Scientist: Which surface of the target, a bacterial Lcl C-terminal domain-containing protein, does this nanobody cover?

The target is: MSARFTVRKDILVLDKETGLMWQRGASSDRMMWPEGFAYVERLNQEAWGGFDDWRYPTQEELATLLTAEESRETGLYIDPVFGDQRCCWSSTEAEHHRAVYADFYYGDLYVVEQKYANYFVRAVRNA

The starting nanobody is: EVQLVESGGGLVQAGGSLRLSCAASGFTSNNYGMGWYRQAPGKQRVVVASIFTSSLTYYANSVKGRFTISRDNAKNTVYLQMNSLKPEDTAVYYCARSLGWRGNIVESWGQGTQVTVSS

Predicted complex (target, then binder):
């Protein structure tokens, strides 16, 4: 439906605005920030979705998914074509062993100490 | 404990420029969203620009291309360079510490500095 997003193989989302391709859902489990690197490595080893160039998204890449208004369907600040995971990690570090994550319920990016939170990872690649 | 002190406001003719400064103390500013908000007479306080973590910026549509947020970590200071000022930019400008990138949750406010743009 969205002019911006195209779903492929039910599990992939092409973002025509940025040229990025995303997992439609995310990781099945939440994880600590350092574990996200191993998650993405596994996607690549398995050629998940037919690709082996998945990346742990940067804060800049995740920011492109944050919408100005929440979806009436989901109450989240992300297009409902995506899964409804609330919080997703970015690969971006901050000082004092913190890392950046997106919270799609509040519609913003935040920092948290890496060892105190478990969030999903939605991998990205260049389309 | 947390203090945010704005400076640089004043009266300027339309088309002119001003540079606002916000000196922060009591925290390290690059672990938070830091931003500028403004409140025009009779209106709500709204985000103008913010900077998050190392360099991710956000701008309200009304100021894109005219305003630039930046920071000097050595001085723990955030700046707002305002160019091509319009009478509609007249407001009290507040520095704020927010939890996030685009200022949805504000934790601390400065005292405000008046900017008046005359036609």
């Amino acid at each position: 439906m969205s002019a911006r997003f195209t779903v492929r193989k039910d599990i992939l989302v092409l973002d025509k605005e940025t040229g990025l391709m995303w997992q439609r859902g995310a990781s099945s489990d939440r994880m600590m920030w350092p574990e996200g690197f191993a998650y993405v490595e596994r996607l690549n080893q398995e050629a998940w979705g037919g690709f082996d160039d998945w990346r742990y998204p940067t804060q800049e890449e995740l920011a492109t998914l944050l919408t100005a208004e929440e979806s009436r369907e989901t109450g989240l600040y992300i297009d409902p074509v995506f899964g409804d995971q609330r919080c997703c990690w970015s690969s971006t570090e901050a000082e004092h062993h913190r890392a950046v994550y997106a919270d799609f319920y509040y519609g913003d990016l935040y920092v948290v100490e890496q060892k105190y939170a478990n969030y999903f990872v939605r991998a990205v690649r260049n389309a | 404990e947390v203090q945010l002190v704005e400076s640089g406001g004043g009266l300027v003719q339309a088309g002119g420029s001003l540079r606002l400064s916000c000196a922060a103390s009591g925290f390290t500013s690059n672990n938070y969203g830091m931003g500028w908000y403004r409140q025009a007479p009779g209106k709500q306080r709204v985000v103008v620009a913010s900077i998050f973590t190392s360099s991710l910026t956000y701008y309200a549509n009304s100021v894109k291309g005219r305003f630039t947020i930046s920071r000097d970590n050595a001085k723990n200071t955030v700046y707002l360079q305002m160019n091509s000022l319009k009478p509609e930019d007249t407001a009290v400008y507040y520095c704020a510490r927010s939890l996030g990138w685009r200022g949805n949750i504000v934790e601390s406010w400065g005292q405000g500095t008046q900017v008046t743009v005359s036609s």

Colleague: It covers a patch of strands, helix and loops, where hydrophobic side chains lie among acidic ones. All structures and binding outcomes here are computed, not measured. Numbering runs sequentially along each chain, without an antibody scheme.

Scientist: The binder's N31, in CDR1, hydrogen-bonds to the backbone of target E95. Its R102, in CDR3, bonds to target T67, G107 and D108. Would N31->Y with R102->L make a stronger or weaker candidate?

Colleague: Far weaker, the predictions suggest, with no reliable placement on the target. Losing polar side chains that bond to the target's backbone may explain it.

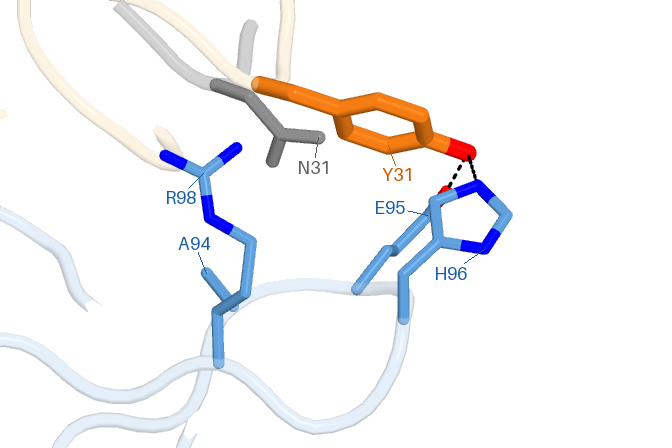
N31->Y is shown near target E95 and R98, with the old side chain gray, the new one orange and target residues blue. Each close-up shows one of several predicted models, with close polar atoms joined by dashes; some don't hold up in repeat predictions, and the text doesn't count them.

Scientist: Binder N30 hydrogen-bonds to target E95, and T53, in CDR2, to target Q59. How does N30->R with T53->S fare against the running best?

Colleague: It is predicted to fare far worse, and its position is uncertain. Arginine could complement glutamate but may be too long here, while serine lacks threonine's methyl group.

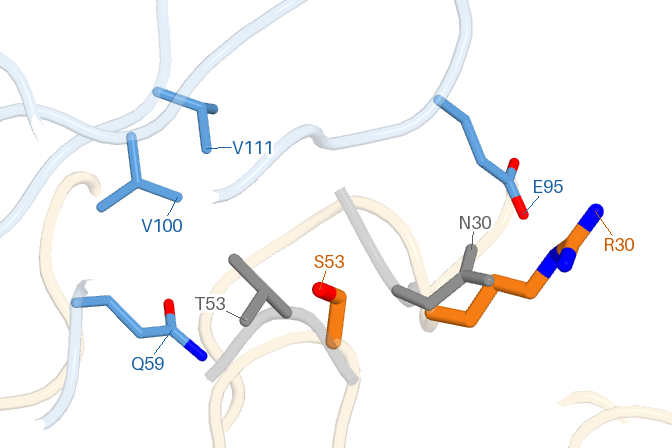
T53->S and N30->R are shown with target Q59, E95 and V100.

Scientist: Binder G100 grazes target D108, L109 and Y110, near R102's backbone partners. How does G100->L with R102->N alter the interaction?

Colleague: The modelled interaction is greatly diminished, with no dependable arrangement. Leucine may crowd the loop, and asparagine probably lacks arginine's reach.

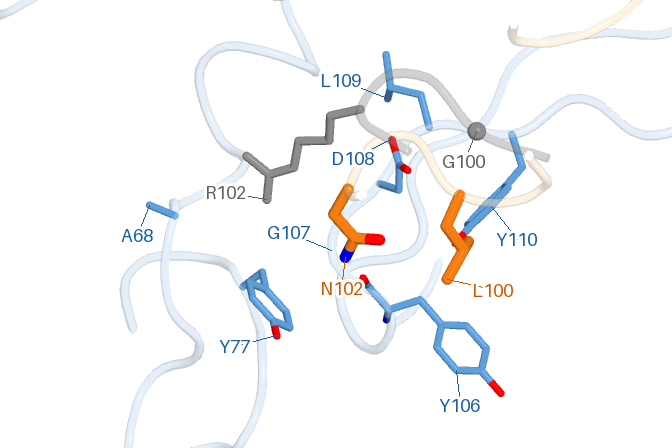
R102->N and G100->L appear beside target G107, D108 and Y110.

Scientist: Binder N104 hydrogen-bonds to target Y106, G107 and D108. Does N104->I, with N31->V at the E95 contact, give the target a stronger partner?

Colleague: No, a far weaker one is predicted, without a convincing fit. Neither new side chain can hydrogen-bond, though their separate effects are unknown.

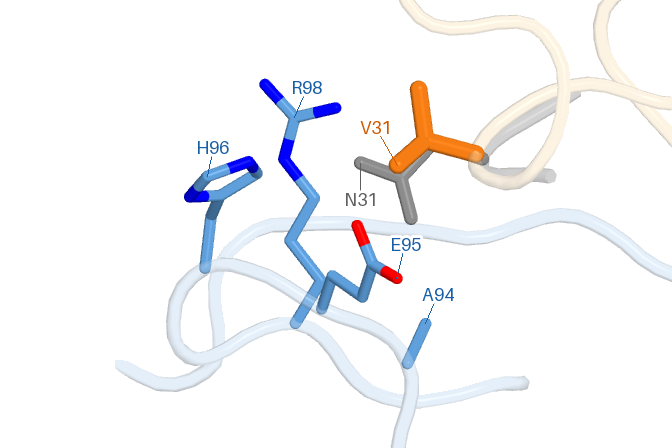
N31->V appears beside target E95, H96 and R98.

Scientist: Binder S54 has no consistent target contact, whereas N31 has its E95 bond. Is binding preserved with N31->L and S54->R?

Colleague: No, predicted binding is sharply reduced, and no clear complex forms. The missing amide at 31 may matter, as may arginine's bulk.

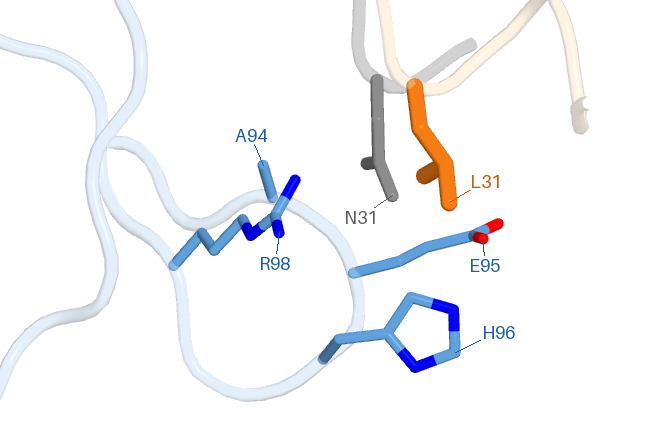
N31->L is drawn with target A94, E95 and R98.

Scientist: Binder F52 rests against target V100, L109, Y110 and V111, beside T53's bond to Q59. Would F52->L with T53->V be a stronger or weaker candidate?

Colleague: Stronger, by prediction, and it becomes the running best. L52 keeps only V100, but V53 meets target R98 and V111. Binder N31, S54 and L56 gain contacts with target R98, Q59 and E60 respectively, while N30 loses its E95 bond. Valine swaps threonine's hydroxyl for a methyl, which may suit this partly hydrophobic spot.

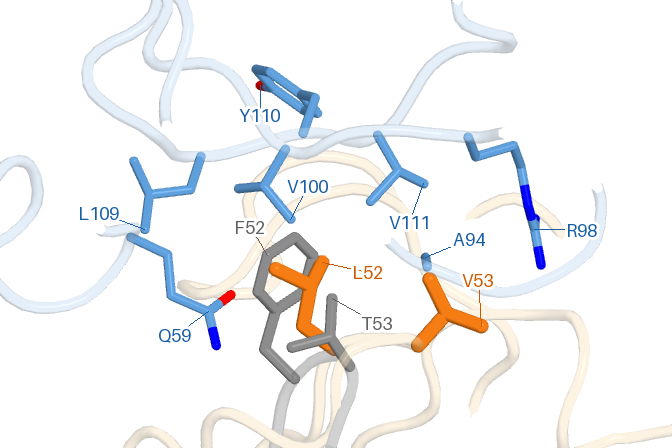
F52->L and T53->V are drawn with target R98, V100 and V111.

Scientist: Binder W101 nestles against target A63, L66 and L109, and binder I105 brushes target Y110. How does W101->F with I105->G fare?

Colleague: Far worse in the predictions, with no trustworthy placement. The smaller ring may underfill the site, and glycine may loosen CDR3.

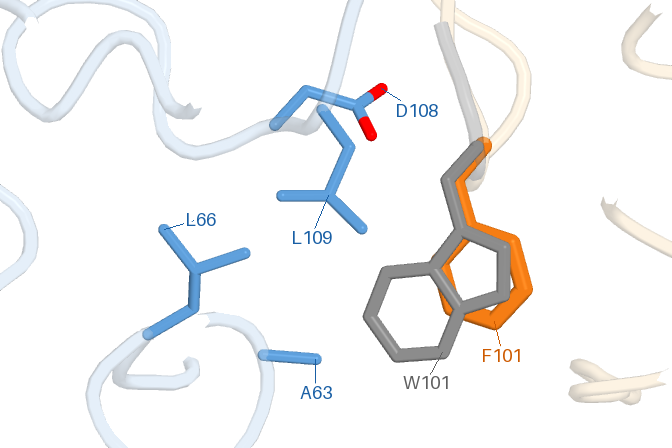
W101->F is shown among target A63, L66, D108 and L109.

Scientist: Binder L99 leans on target Y110, and G100 skims the same strand. How does L99->I with G100->R alter the interaction?

Colleague: The computed interaction is much diminished, leaving the geometry unclear. Branching near the backbone and replacing glycine could both distort the loop.

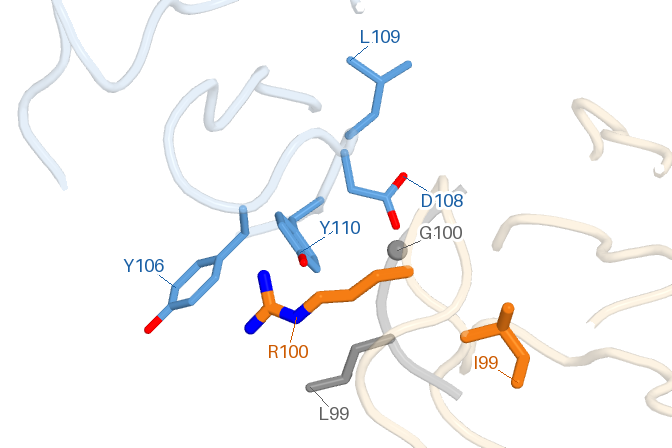
G100->R and L99->I appear near target D108, L109 and Y110.

Scientist: Binder L52 touches target V100, and binder L56 touches target Q59 and E60. Do L52->F and L56->F give the target a stronger partner?

Colleague: Yes, a stronger one is expected, and both edits carry forward. F52 regains target L109 and Y110, while F56 adds A63 and L109. The rings plausibly fill the space between helix and strand. V53 now meets target A94 and V100 in place of V111, and bonds to Q59 through its backbone, although S54 and N104 lose hydrogen bonds.

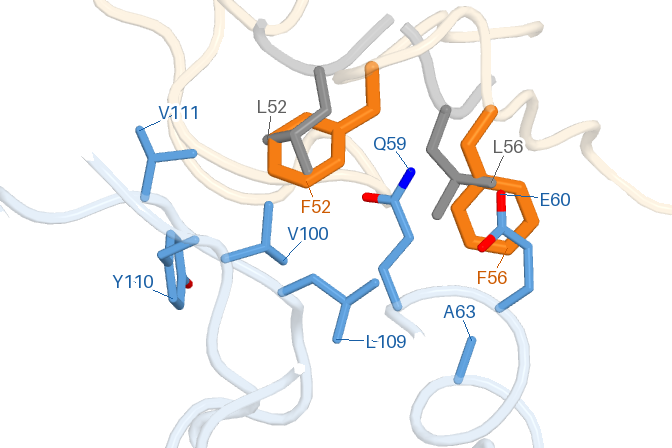
L56->F and L52->F are shown with target Q59, A63, V100 and L109.

Scientist: Binder Y32 makes no lasting target contact, and G100 still skims target D108 through Y110. Is binding preserved with Y32->Q and G100->V?

Colleague: No, modelled binding is greatly reduced. Q32 still lacks a steady partner and V100 makes only glancing contact, but the binder shifts. It loses packing from L99 to target Y110 and from R102 to D108, plus N31's bond to R98. Position 100 may need glycine's small size or flexibility, though Y32 could also support the loops.

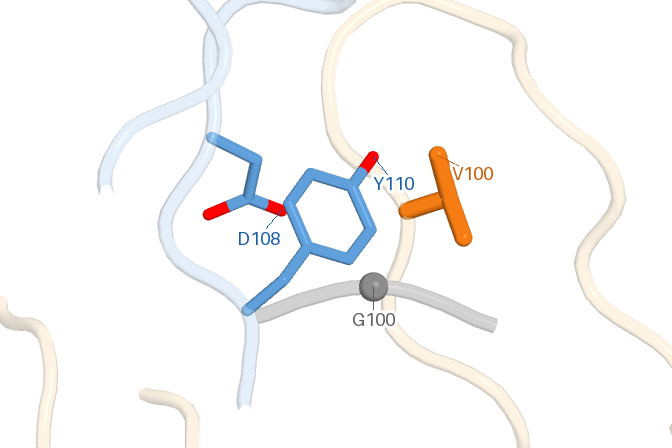
G100->V is drawn beside target D108 and Y110.

Scientist: Binder N31 now bonds to target E95 and R98, while V53 contacts target Q59, A94 and V100. Would N31->I with V53->T be stronger or weaker?

Colleague: Far weaker, as computed, with no settled position. The pair removes an amide from a polar contact and puts a hydroxyl beside hydrophobic residues, and either could be costly.

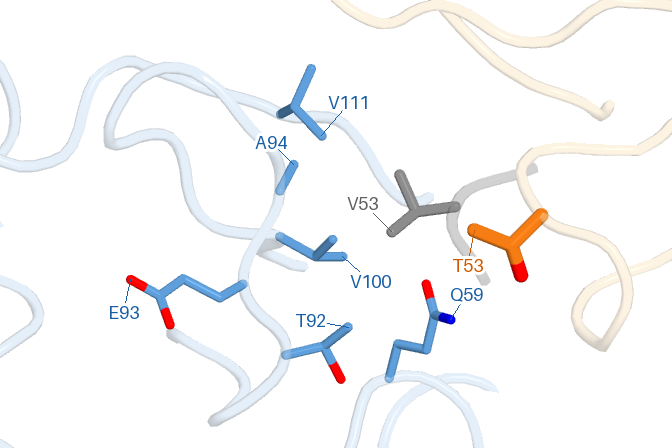
V53->T appears among target Q59, A94 and V100.

Scientist: Binder N30 only brushes target E95, while W101 covers target A63, L66 and L109. How does N30->K with W101->H fare?

Colleague: It is expected to fare far worse, and no credible complex emerges. Histidine is smaller and more polar than tryptophan, so it probably suits that patch poorly. Lysine's part is unclear.

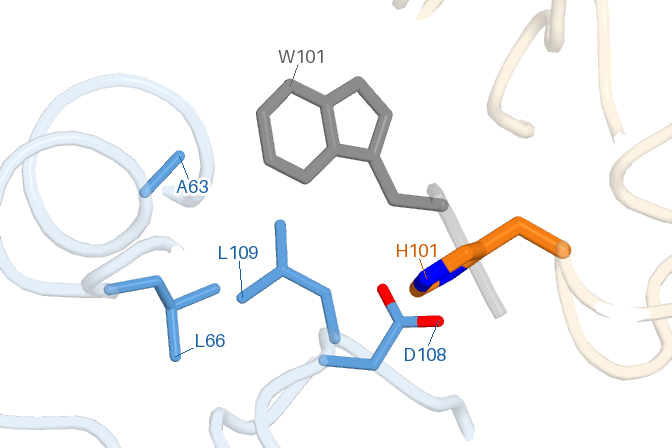
W101->H is shown with target A63, L66 and L109.

Scientist: Binder N104 now only grazes target Y106, G107 and D108. How does N104->D, with W101->F at that hydrophobic patch, alter the interaction?

Colleague: The predicted interaction is diminished. F101 keeps its backbone bonds to target D108 and L109 and still lies against L109, but loses A63 and L66. D104 makes little contact. Reduced packing and repulsion from D108 are both plausible causes.

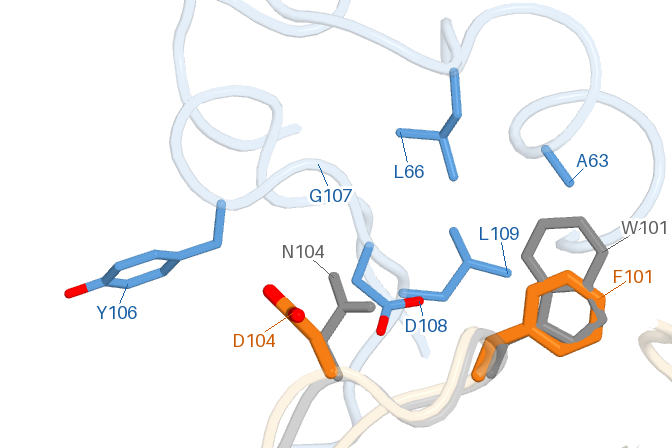
W101->F and N104->D are drawn with target A63, L66, D108 and L109.

Scientist: Binder F56 spans target Q59, E60, A63 and L109. Does F56->E, with N104->Y at its light contact near target D108, make a stronger partner?

Colleague: No, a far weaker one by prediction, with uncertain placement. Glutamate gives up aromatic packing and may repel E60, while tyrosine may be too bulky.

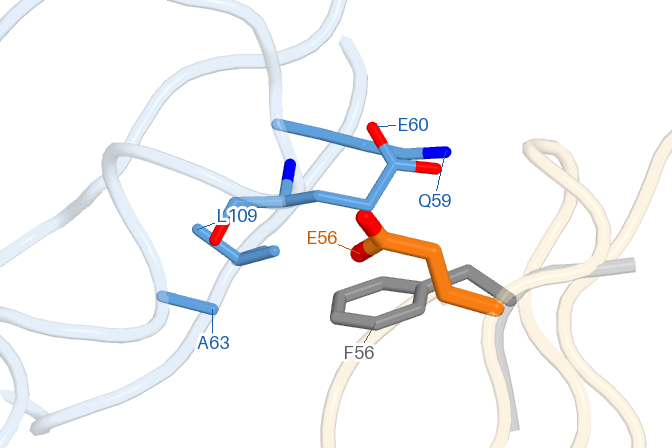
F56->E appears beside target Q59, E60, A63 and L109.

Scientist: Binder N104 and I105 sit loosely by target D108 and Y110 respectively. Is binding preserved with N104->S and I105->R?

Colleague: Preserved and improved in the predictions, making this the running best. S104 fits against D108 and hydrogen-bonds to both it and Y110, while R105 lies along Y110. Binder N30 regains its E95 bond and F52 its V111 contact, though N31 loses its R98 bond. Serine's short side chain may let the loop sit closer.

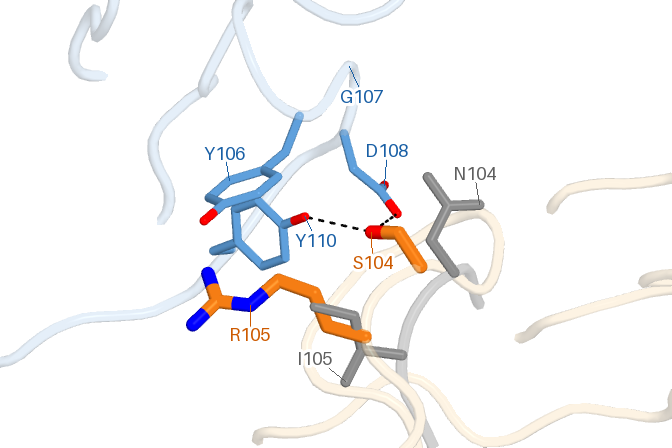
N104->S and I105->R are shown near target D108 and Y110.

Scientist: Binder N31 bonds to the backbone of target E95, and F52 covers target V100 and L109 through V111. Would N31->I with F52->L be stronger or weaker?

Colleague: Weaker, the predictions say. I31 trades its bond for contact with target R98, and L52 keeps only V100 and V111. Binder S54 gains a Q59 bond, but N30 loses its E95 bond and V53 its hold on Q59 and A94. Leucine at 52 appeared in an improved design earlier, so the combined losses may be what matters.

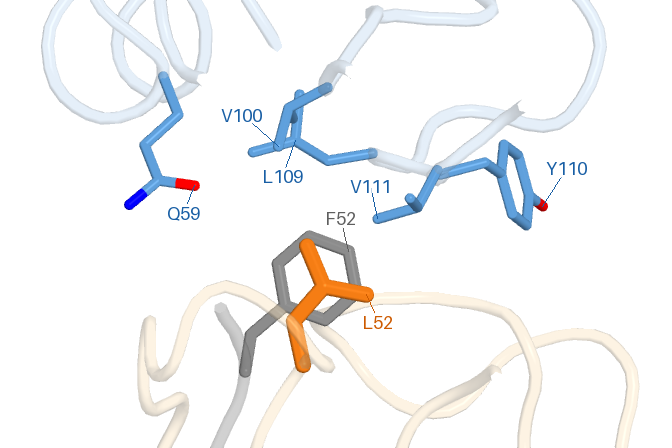
F52->L is drawn with target V100, L109, Y110 and V111.

Scientist: Binder V53 sits against target A94 and V100, and binder G100 skims the target's D108 strand. How does V53->S with G100->W fare?

Colleague: Far worse, as modelled, with no reliable fit. Serine offers less hydrophobic surface, and tryptophan probably cannot fit where glycine does.

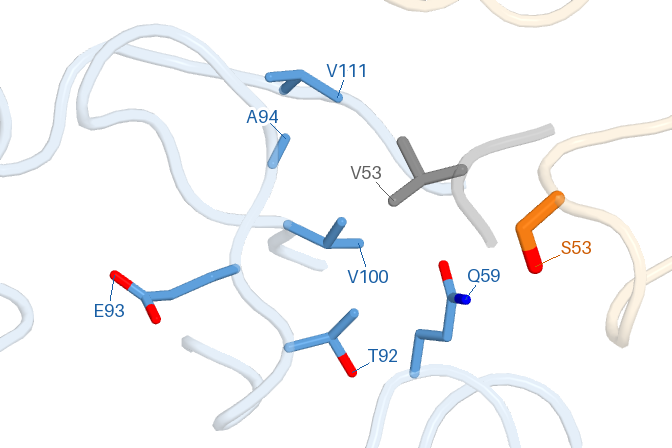
V53->S appears near target Q59, A94 and V100.

Scientist: Which design ranks highest overall?

Colleague: The one carrying T53->V, L56->F, N104->S and I105->R. It has a confidently modelled interface and is predicted to bind far better than the start.

Its sequence is: EVQLVESGGGLVQAGGSLRLSCAASGFTSNNYGMGWYRQAPGKQRVVVASIFVSSFTYYANSVKGRFTISRDNAKNTVYLQMNSLKPEDTAVYYCARSLGWRGSRVESWGQGTQVTVSS

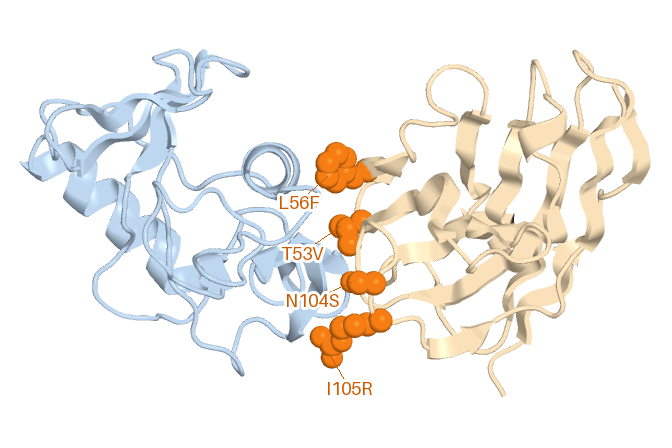
The whole final complex shows the target in pale blue and the binder in pale orange, with side chains that differ from the start as orange spheres.

Scientist: What does this target want from a binder?

Colleague: The predictions favor aromatic binder residues F52, F56 and W101 around target L109, with a small hydrophobic valine at 53 and L99 against target Y110. They also favor polar support: binder N30 and N31 at target E95, R102 reaching the target's backbone, a short hydroxyl side chain at 104 by target D108, and R105 along Y110. The CDR3 backbone itself bonds to target D108 and L109.

They disfavor designs that replace glycine at binder position 100, shrink W101 or R102, make 31 hydrophobic or 53 polar, or put acids near target E60 and D108. Because the edits come in pairs, each single-position preference remains an inference.